How can a small helical protein cover a surface of aromatic and aliphatic side chains while also satisfying the charges and backbone polar groups beside them? This is the problem posed by the target, a LysM domain-containing protein from Streptomycetaceae, whose site spans helices, strands and loops. The binder is a 65-residue minibinder with three helices. Every structure and effect described here is predicted, and none is measured.

Target sequence, possibly one domain of the protein: MPIVVVEQENTVAALAARLVKAGTSKAAQERAAQAIREANPGLDLDHLRPGMVVVVPPLVEACDEVPDVVEGALAAFFEQISRELDALIQTARSALEADKAERQATAEVLAAEKVQAAAQNDPMLRNNLEQVRQTLADDGQIAVEITESLITGTEQWFTDLDDLSTLW

Starting binder: MDLEMNKKNARIVTKAIKDPELAAFFSDVVFDMLDDLEADPAKPDPKKQKKRSKKIKKFIKKVKS

This is the structural model for those sequences.
Amino acid sequence: MPIVVVEQENTVAALAARLVKAGTSKAAQERAAQAIREANPGLDLDHLRPGMVVVVPPLVEACDEVPDVVEGALAAFFEQISRELDALIQTARSALEADKAERQATAEVLAAEKVQAAAQNDPMLRNNLEQVRQTLADDGQIAVEITESLITGTEQWFTDLDDLSTLW
Amino acid sequence: MDLEMNKKNARIVTKAIKDPELAAFFSDVVFDMLDDLEADPAKPDPKKQKKRSKKIKKFIKKVKS
């Protein structure tokens, strides 16, 4: 069953235009688009997005370079998943780094000479500042554990996706 | 991550695979992987990942032998 991966096409008409030979009549392009539509009844083919996999039936006017290639579509599918996962991981790492910077900034405020001096003369303030310092330390340790788990799990995800891509 | 699109893609790819053993393997592993990503992508389950990785490596060794 031939399949292709959507590149920049937004509609089945644009996809069909890529898959047929140059110079194919508009009527023949419309027939190709209809054939693709009939092969994909569960997909919204008027709102295609990059990375969607679409079934392409045998097209009379097919471009010679359109591969009848499950293998090419599988490789593109795994590559798309890898790109999406990489983006998600980079977002998570950026959030963890921002949280770390915020904890460091808070710790610097707590260490300020003016704050320390005020705490020497106020036992309640001293106790509250120590509780905040303990919370920062606890949160920092949890963040380290989350980061290490994410790095390890990410490496395993990419290893598995890489291994899967070699089967075709 | 667009998990709905990736699941639809995986169903289509599974049907496109002509080798029944390969199709069954792809479906088993990829849907398991996508279900994990849907549940909590920031908290991978290491036992589940290890089991899935073993399946992948074993199948590759079988196919390439």
């Amino acid at each position: 069953m031939p399949i292709v991966v959507v590149e920049q096409e937004n509609t089945v008409a644009a996809l069909a235009a890529r898959l047929v030979k140059a110079g194919t009549s508009k009527a023949a392009q419309e027939r190709a688009a209809q054939a693709i539509r009939e092969a994909n009844p569960g997909l919204d083919l008027d709102h295609l997005r990059p990375g969607m996999v679409v079934v392409v039936p045998p097209l009379v006017e097919a471009c010679d370079e359109v591969p009848d290639v499950v293998e090419g579509a599988l490789a593109a599918f795994f590559e798309q998943i890898s790109r999406e996962l990489d983006a998600l991981i980079q977002t998570a790492r950026s959030a963890l780094e921002a949280d770390k910077a915020e904890r460091q900034a808070t710790a610097e405020v707590l260490a300020a000479e003016k704050v320390q001096a005020a705490a020497q003369n106020d036992p309640m303030l001293r106790n509250n500042l120590e509780q905040v310092r303990q919370t920062l330390a606890d949160d920092g340790q949890i963040a380290v554990e989350i980061t290490e788990s994410l790095i390890t799990g990410t490496e395993q995800w990419f290893t598995d996706l890489d291994d899967l891509s070699t089967l075709w | 991550m667009d998990l709905e699109m990736n699941k639809k893609n995986a169903r289509i790819v599974t049907k496109a695979i002509k080798d029944p053993e390969l199709a069954a393997f792809f479906s088993d592993v990829v849907f398991d992987m996508l279900d994990d990503l849907e549940a909590d992508p920031a908290k991978p389950d290491p036992k589940k990942q290890k089991k899935r990785s073993k399946k992948i490596k074993k199948f590759i060794k079988k196919v390439k032998s």

Each mutant is made from the parent, the best design so far, and compared with it. Mutations are always in the binder.

## Mutant 1

Is predicted binding better after P41Y? Not better; it is about the same, and the parent stays. Proline and tyrosine in this loop both rest against target L88, so the larger ring seems to add little.

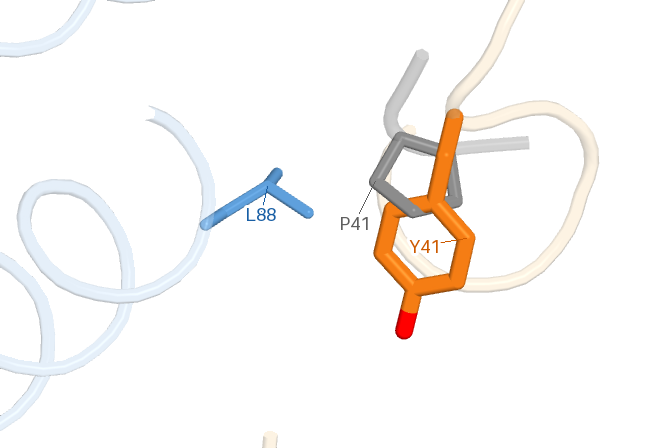
P41Y beside target L88, with the old side chain gray, the new one orange and the target blue. Each close-up shows one of several predicted models, with close polar atoms joined by dashes; the text counts only contacts that most of the models share.

## Mutant 2

Is this binder improved by M5E/L37I/S53R? It appears not; predicted binding worsens. In helix 1, position 5 trades packing against target G51 and M52 for a salt bridge to R49. Position 37 in helix 2 still meets target W157. In helix 3, arginine touches target Q156 but lacks serine's hydrogen bonds to Q156 and D160. Either loss might outweigh the new salt bridge.

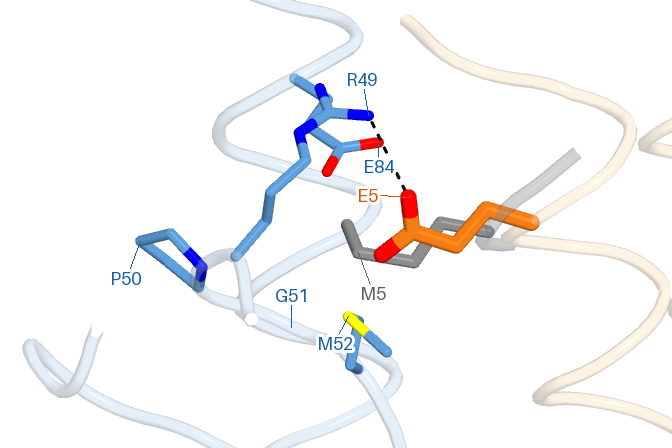
M5E with target R49, G51 and M52.

## Mutant 3

Is it true that I60Y binds less tightly than the parent? True, as modelled. Isoleucine in helix 3 lies against target D163 and L167, whereas tyrosine meets T166 and L167. Binder M33 and D36 also lose target W157, suggesting that the bulky ring shifts how the helices sit.

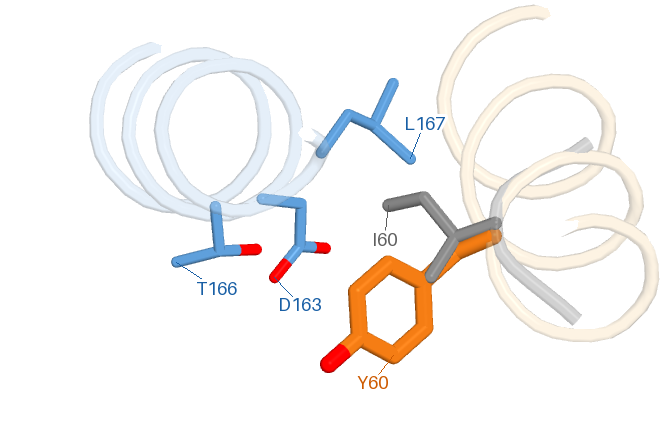
I60Y with target D163, T166 and L167.

## Mutant 4

Does M5A/K15M/I56V gain or lose affinity? It loses a great deal of predicted affinity, and the binder cannot be placed reliably. In the parent, M5 covers target G51 and M52, K15 grazes target M1, and I56 in helix 3 meets target D160 and L164. Shortening positions 5 and 56 plausibly removes useful packing, though no single mutation can be blamed.

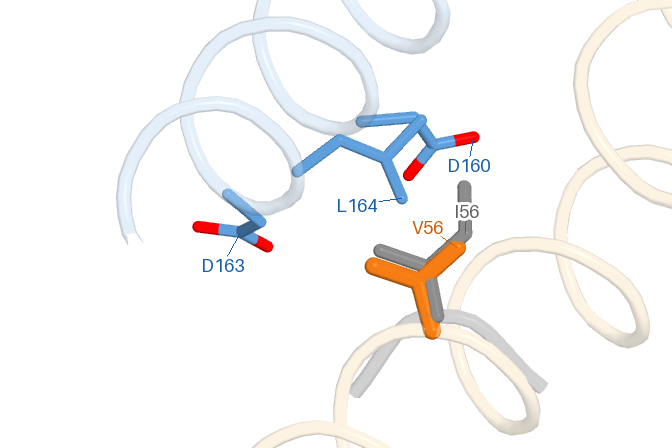
I56V with target D160, D163 and L164.

## Mutant 5

Is binding better after K8H/L37I? Better, yes, by prediction, and this becomes the parent. Lysine in helix 1 only brushes target G42 and L43; histidine settles against L43 and hydrogen-bonds to the backbone of V53. Position 37 keeps target W157. A compact ring that can pair with a strand's backbone is the likelier contributor, but K8H is not tested alone.

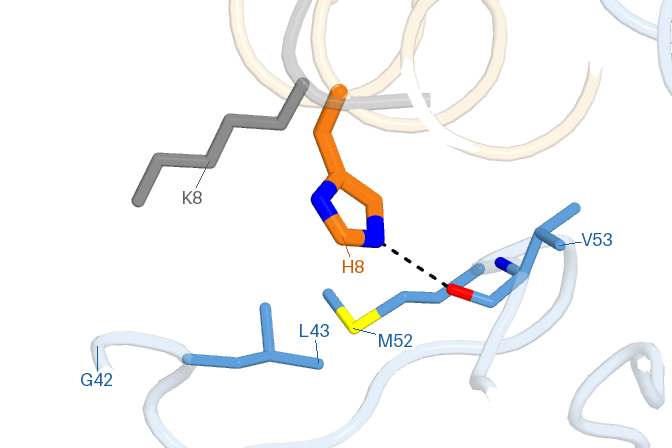
K8H with target G42, L43 and V53.

## Mutant 6

Is this binder improved by H8E/A10E? It appears not; computed binding is far worse, with no trustworthy arrangement of the complex. The mutations remove the histidine that bonds to target V53 and the alanine that sits against target F77. Burying carboxylates near a nonpolar surface probably costs too much, since they must shed their water.

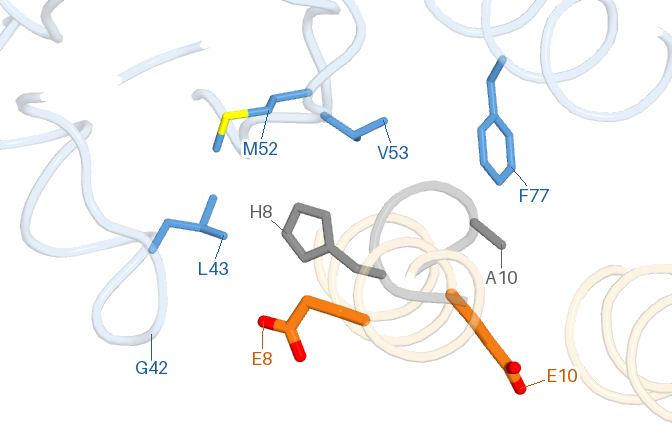
H8E/A10E with target L43, V53 and F77.

## Mutant 7

True or false: is M5T/H8I expected to bind less tightly than the parent? True. Threonine hydrogen-bonds to target R49 but gives up methionine's packing on R49, G51 and M52. Isoleucine still touches target L43, yet its side chain cannot hydrogen-bond to V53. Both changes may loosen the hold on the target's strand.

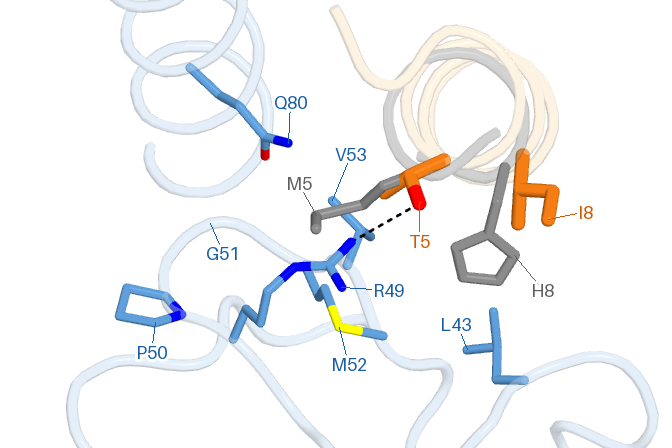
M5T/H8I with target L43, R49, G51, M52 and V53.

## Mutant 8

Does K15V/R52I gain or lose affinity? It is predicted to lose heavily. Position 15 keeps its contact with target M1. Arginine at 52 in helix 3 only skims target W157 and D160, and isoleucine skims D160 alone. These small contact changes do not explain so large a drop.

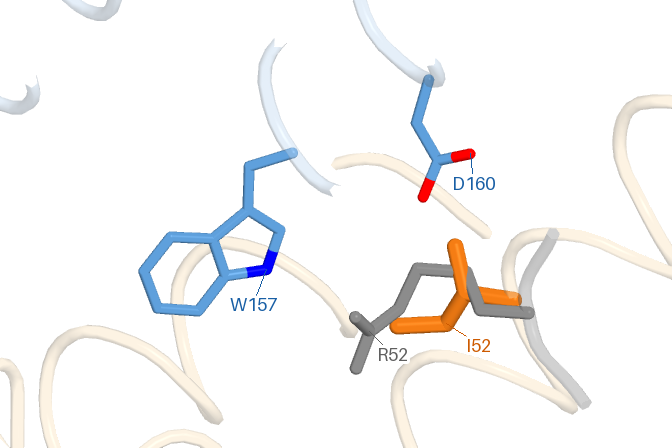
R52I with target W157 and D160.

## Mutant 9

Is modelled binding better after I17W/A42W? No, it is worse. Both loop positions reach more of the target: 17 adds V70 and L74 to W168, and 42 moves from a faint contact with L150 onto A92 and L96. However, binder N6 loses its hydrogen bond to target E84, and binder N9 loses target F77. The large rings may gain surface at the expense of helix 1.

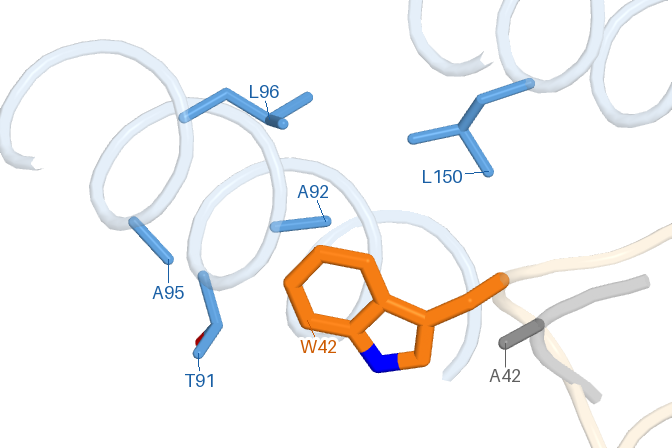
A42W with target A92, L96 and L150.

## Mutant 10

Is this binder improved by N6L/L22K/K62E? It appears so; predicted binding strengthens, and all three mutations carry forward. Position 6 gives up its hydrogen bond to target E84, but leucine extends the packing from I81 to F77 and Q80, a largely nonpolar patch. Lysine at 22 in helix 2 keeps target W168 and now hydrogen-bonds to the backbone of L167. Position 62 has no lasting target contact before or after. The credit cannot be divided among them.

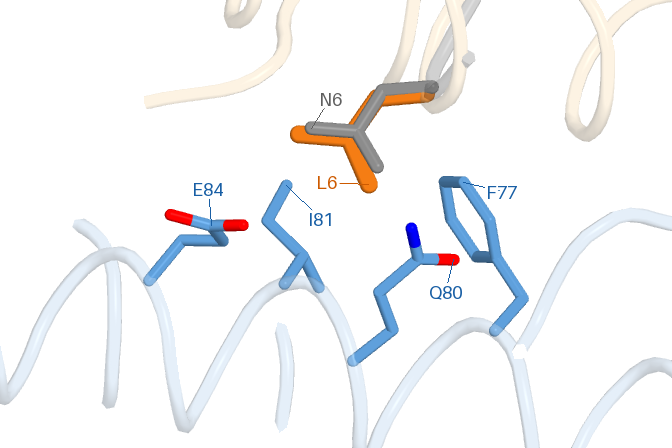
N6L with target F77, Q80, I81 and E84.

## Mutant 11

Is it true that N9Y/A10Y/P41V binds less tightly than the parent? True; it is predicted to bind far less tightly, and no dependable complex emerges. Binder N9 in the parent hydrogen-bonds to target Q80 and the backbone of G51 and V53. Binder A10 touches target F77, and P41 touches target L88. Adjacent tyrosines probably crowd this snug region and break the asparagine's bonds.

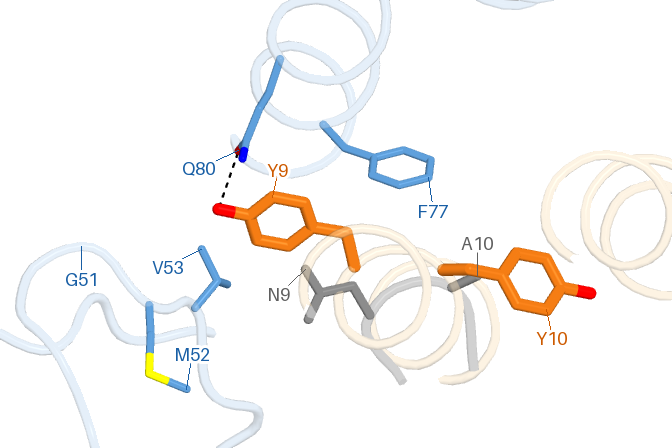
N9Y/A10Y with target G51, V53, F77 and Q80.

## Mutant 12

Does V13L gain or lose affinity? It gains predicted affinity and becomes the parent. Valine in helix 1 contacts target L74, while leucine reaches A73, L74 and F77. Contacts also shift elsewhere, with binder D2 gaining a backbone hydrogen bond to target E84 and binder N9 losing its bond to target Q80. Here the mutation stands alone, and its extra carbon likely fills nonpolar space that valine leaves open.

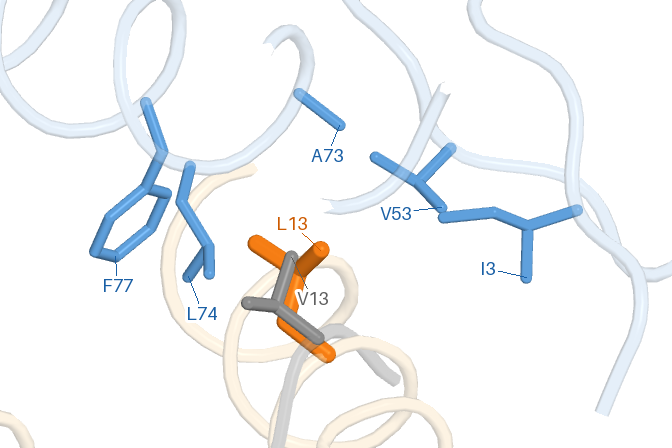
V13L with target A73, L74 and F77.

## Mutant 13

Is binding better after F59M? Not better; the prediction is essentially unchanged, and the parent stays. Both side chains in helix 3 lean on target L167, so this contact does not seem to need an aromatic ring.

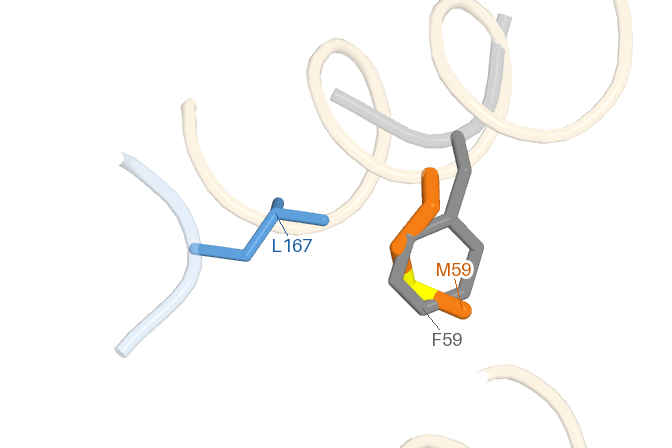
F59M with target L167.

## Mutant 14

Is this binder improved by N9W/I12D/I60L? It appears not; modelled binding weakens. Tryptophan touches target G51, A76, F77 and Q80 but forfeits the hydrogen bonds to the backbone of G51 and V53. Aspartate at 12 loses target V55 and puts a charge beside nonpolar V53. Leucine at 60 retains target D163 and L167, which points to helix 1 as the likelier cause.

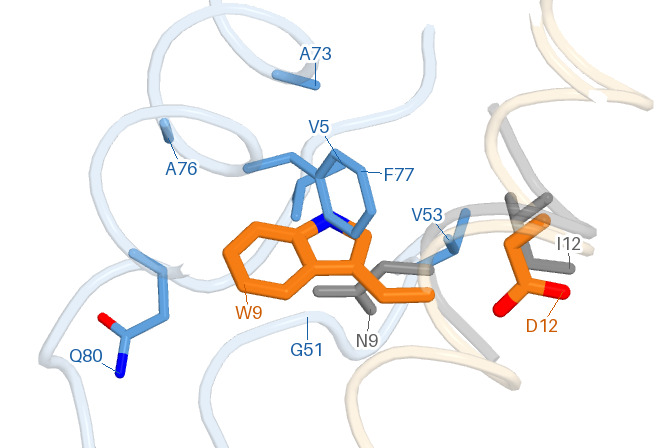
N9W/I12D with target G51, V53, A76, F77 and Q80.

## Mutant 15

True or false: does K15I/A16M bind less tightly than the parent? True, according to the prediction. Late in helix 1, position 15 lets go of target M1, while methionine at 16 adds that residue to alanine's target partners, I3 and V70. Binder V30 also loses target F78. The extra bulk may disturb the fit, but the contacts give no clear cause.

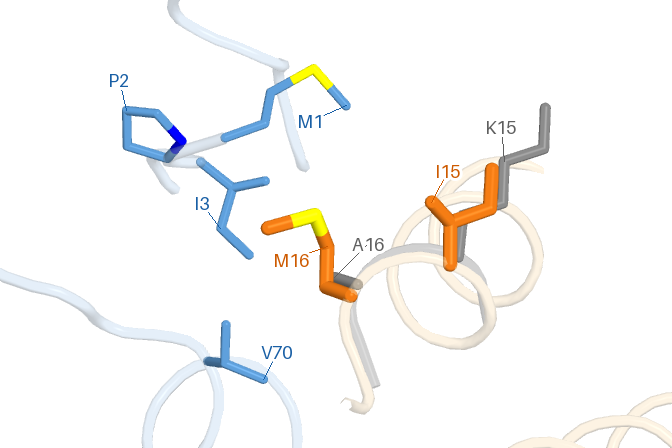
K15I/A16M with target M1, I3 and V70.

## Mutant 16

Does M33L/I37L gain or lose affinity? Neither; computed affinity is roughly conserved, and the parent is kept. Both helix 2 positions stay against target W157, although 33 no longer reaches target L161. The broad tryptophan ring seems to accept different aliphatic shapes.

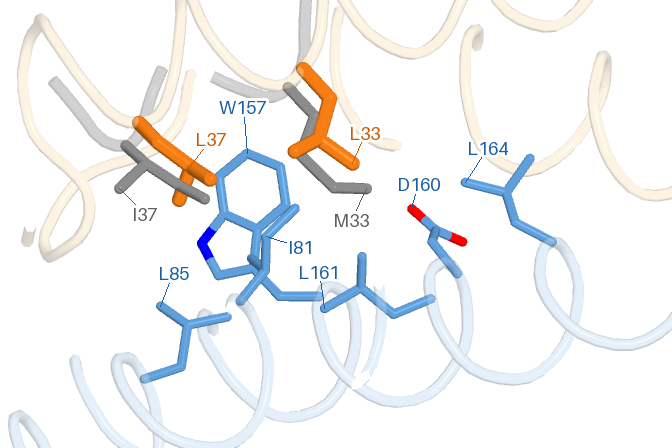
M33L/I37L with target W157 and L161.

## Mutant 17

Is binding better after H8F/Q49I? No, it is predicted to be worse. Phenylalanine keeps target L43 but lacks histidine's hydrogen bond to V53. Isoleucine in helix 3 spreads over target G153, Q156 and W157 but lacks glutamine's bond to the G153 backbone. Nonpolar contact apparently fails to replace these polar links.

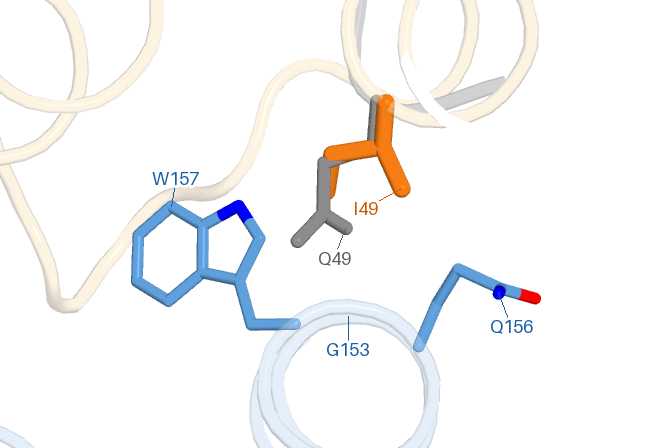
Q49I with target G153, Q156 and W157.

## Mutant 18

Is this binder improved by L6D/V30M/A42T? It appears not; predicted binding hardly changes, and the parent stays. Aspartate keeps target I81, loses F77 and Q80, and sits near the like charge of E84. Methionine in helix 2 keeps target F77 and exchanges F78 for L161, while threonine makes firmer contact with target L150. Gains may offset losses, or position 6 may simply be tolerant.

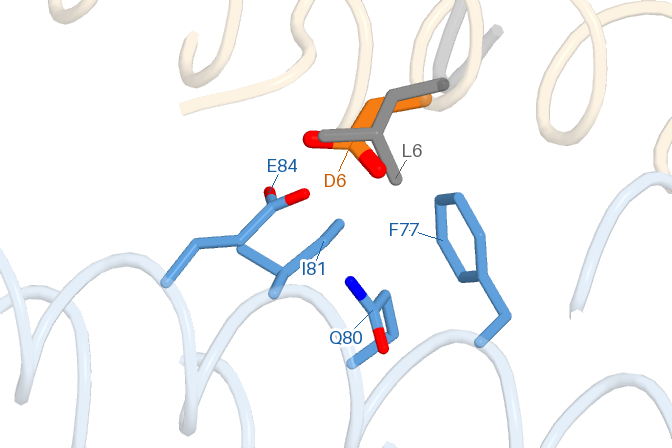
L6D with target F77, Q80, I81 and E84.

## Mutant 19

Is it true that M33Y/D36I binds less tightly than the parent? True, as computed. Both helix 2 positions still meet target W157, and tyrosine hydrogen-bonds to target D160 while leaving L161. Farther away, binder M1 loses target L85 and L88, and binder D2 loses its bond to target E84. The local gain may come at the cost of the overall fit.

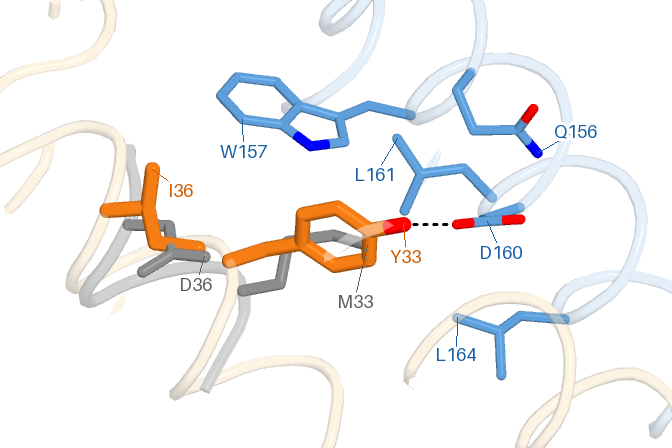
M33Y/D36I with target W157, D160 and L161.

## The resulting design

Mutant 12 is the best overall. It carries N6L/K8H/V13L/L22K/L37I/K62E and is predicted to bind far better than the starting binder, with a confidently modelled interface.

Final binder: MDLEMLKHNARILTKAIKDPEKAAFFSDVVFDMLDDIEADPAKPDPKKQKKRSKKIKKFIKEVKS

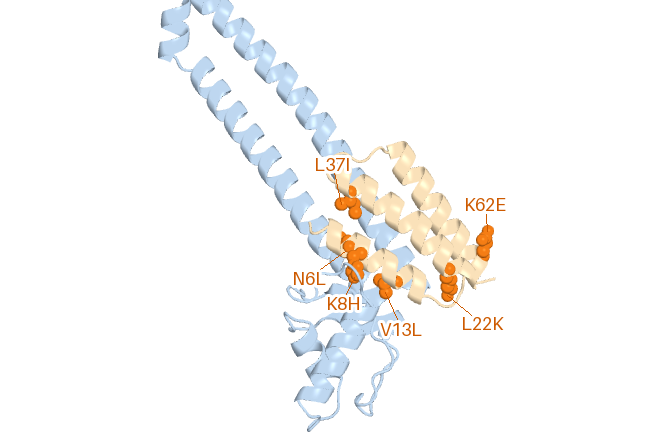
The final complex, with the target pale blue, the binder pale orange and the side chains that differ from the start as orange spheres.

## What this target wants

Along the target's strand, the predictions favor polar side chains that hydrogen-bond to backbone: binder H8 to target V53, and binder N9 to target G51 and V53. Around these, they favor nonpolar residues of fitting size at binder M5, A10, I12 and L13. The evidence is cleanest for L13, which meets target A73, L74 and F77; most other preferences are inferred from combined mutations.

In helix 2, binder F26 and V30 cover target F77 and F78, although F26 is never varied. Aliphatic residues at binder 33 and 37 suit target W157, and binder K22 reaches the backbone of target L167. Helix 3 combines hydrogen bonds from binder Q49 and S53 with packing from binder I56, F59 and I60 near target L164 and L167. Binder position 41 accepts tyrosine and 59 accepts methionine, without predicted gain.

The predictions disfavor designs that give up the hydrogen bonds to the target's backbone, put acids at binder 8, 10 or 12, or introduce large aromatics at 9, 10, 33 or 60, or at 17 and 42 together. They favor modest added reach that leaves the main polar anchors in place.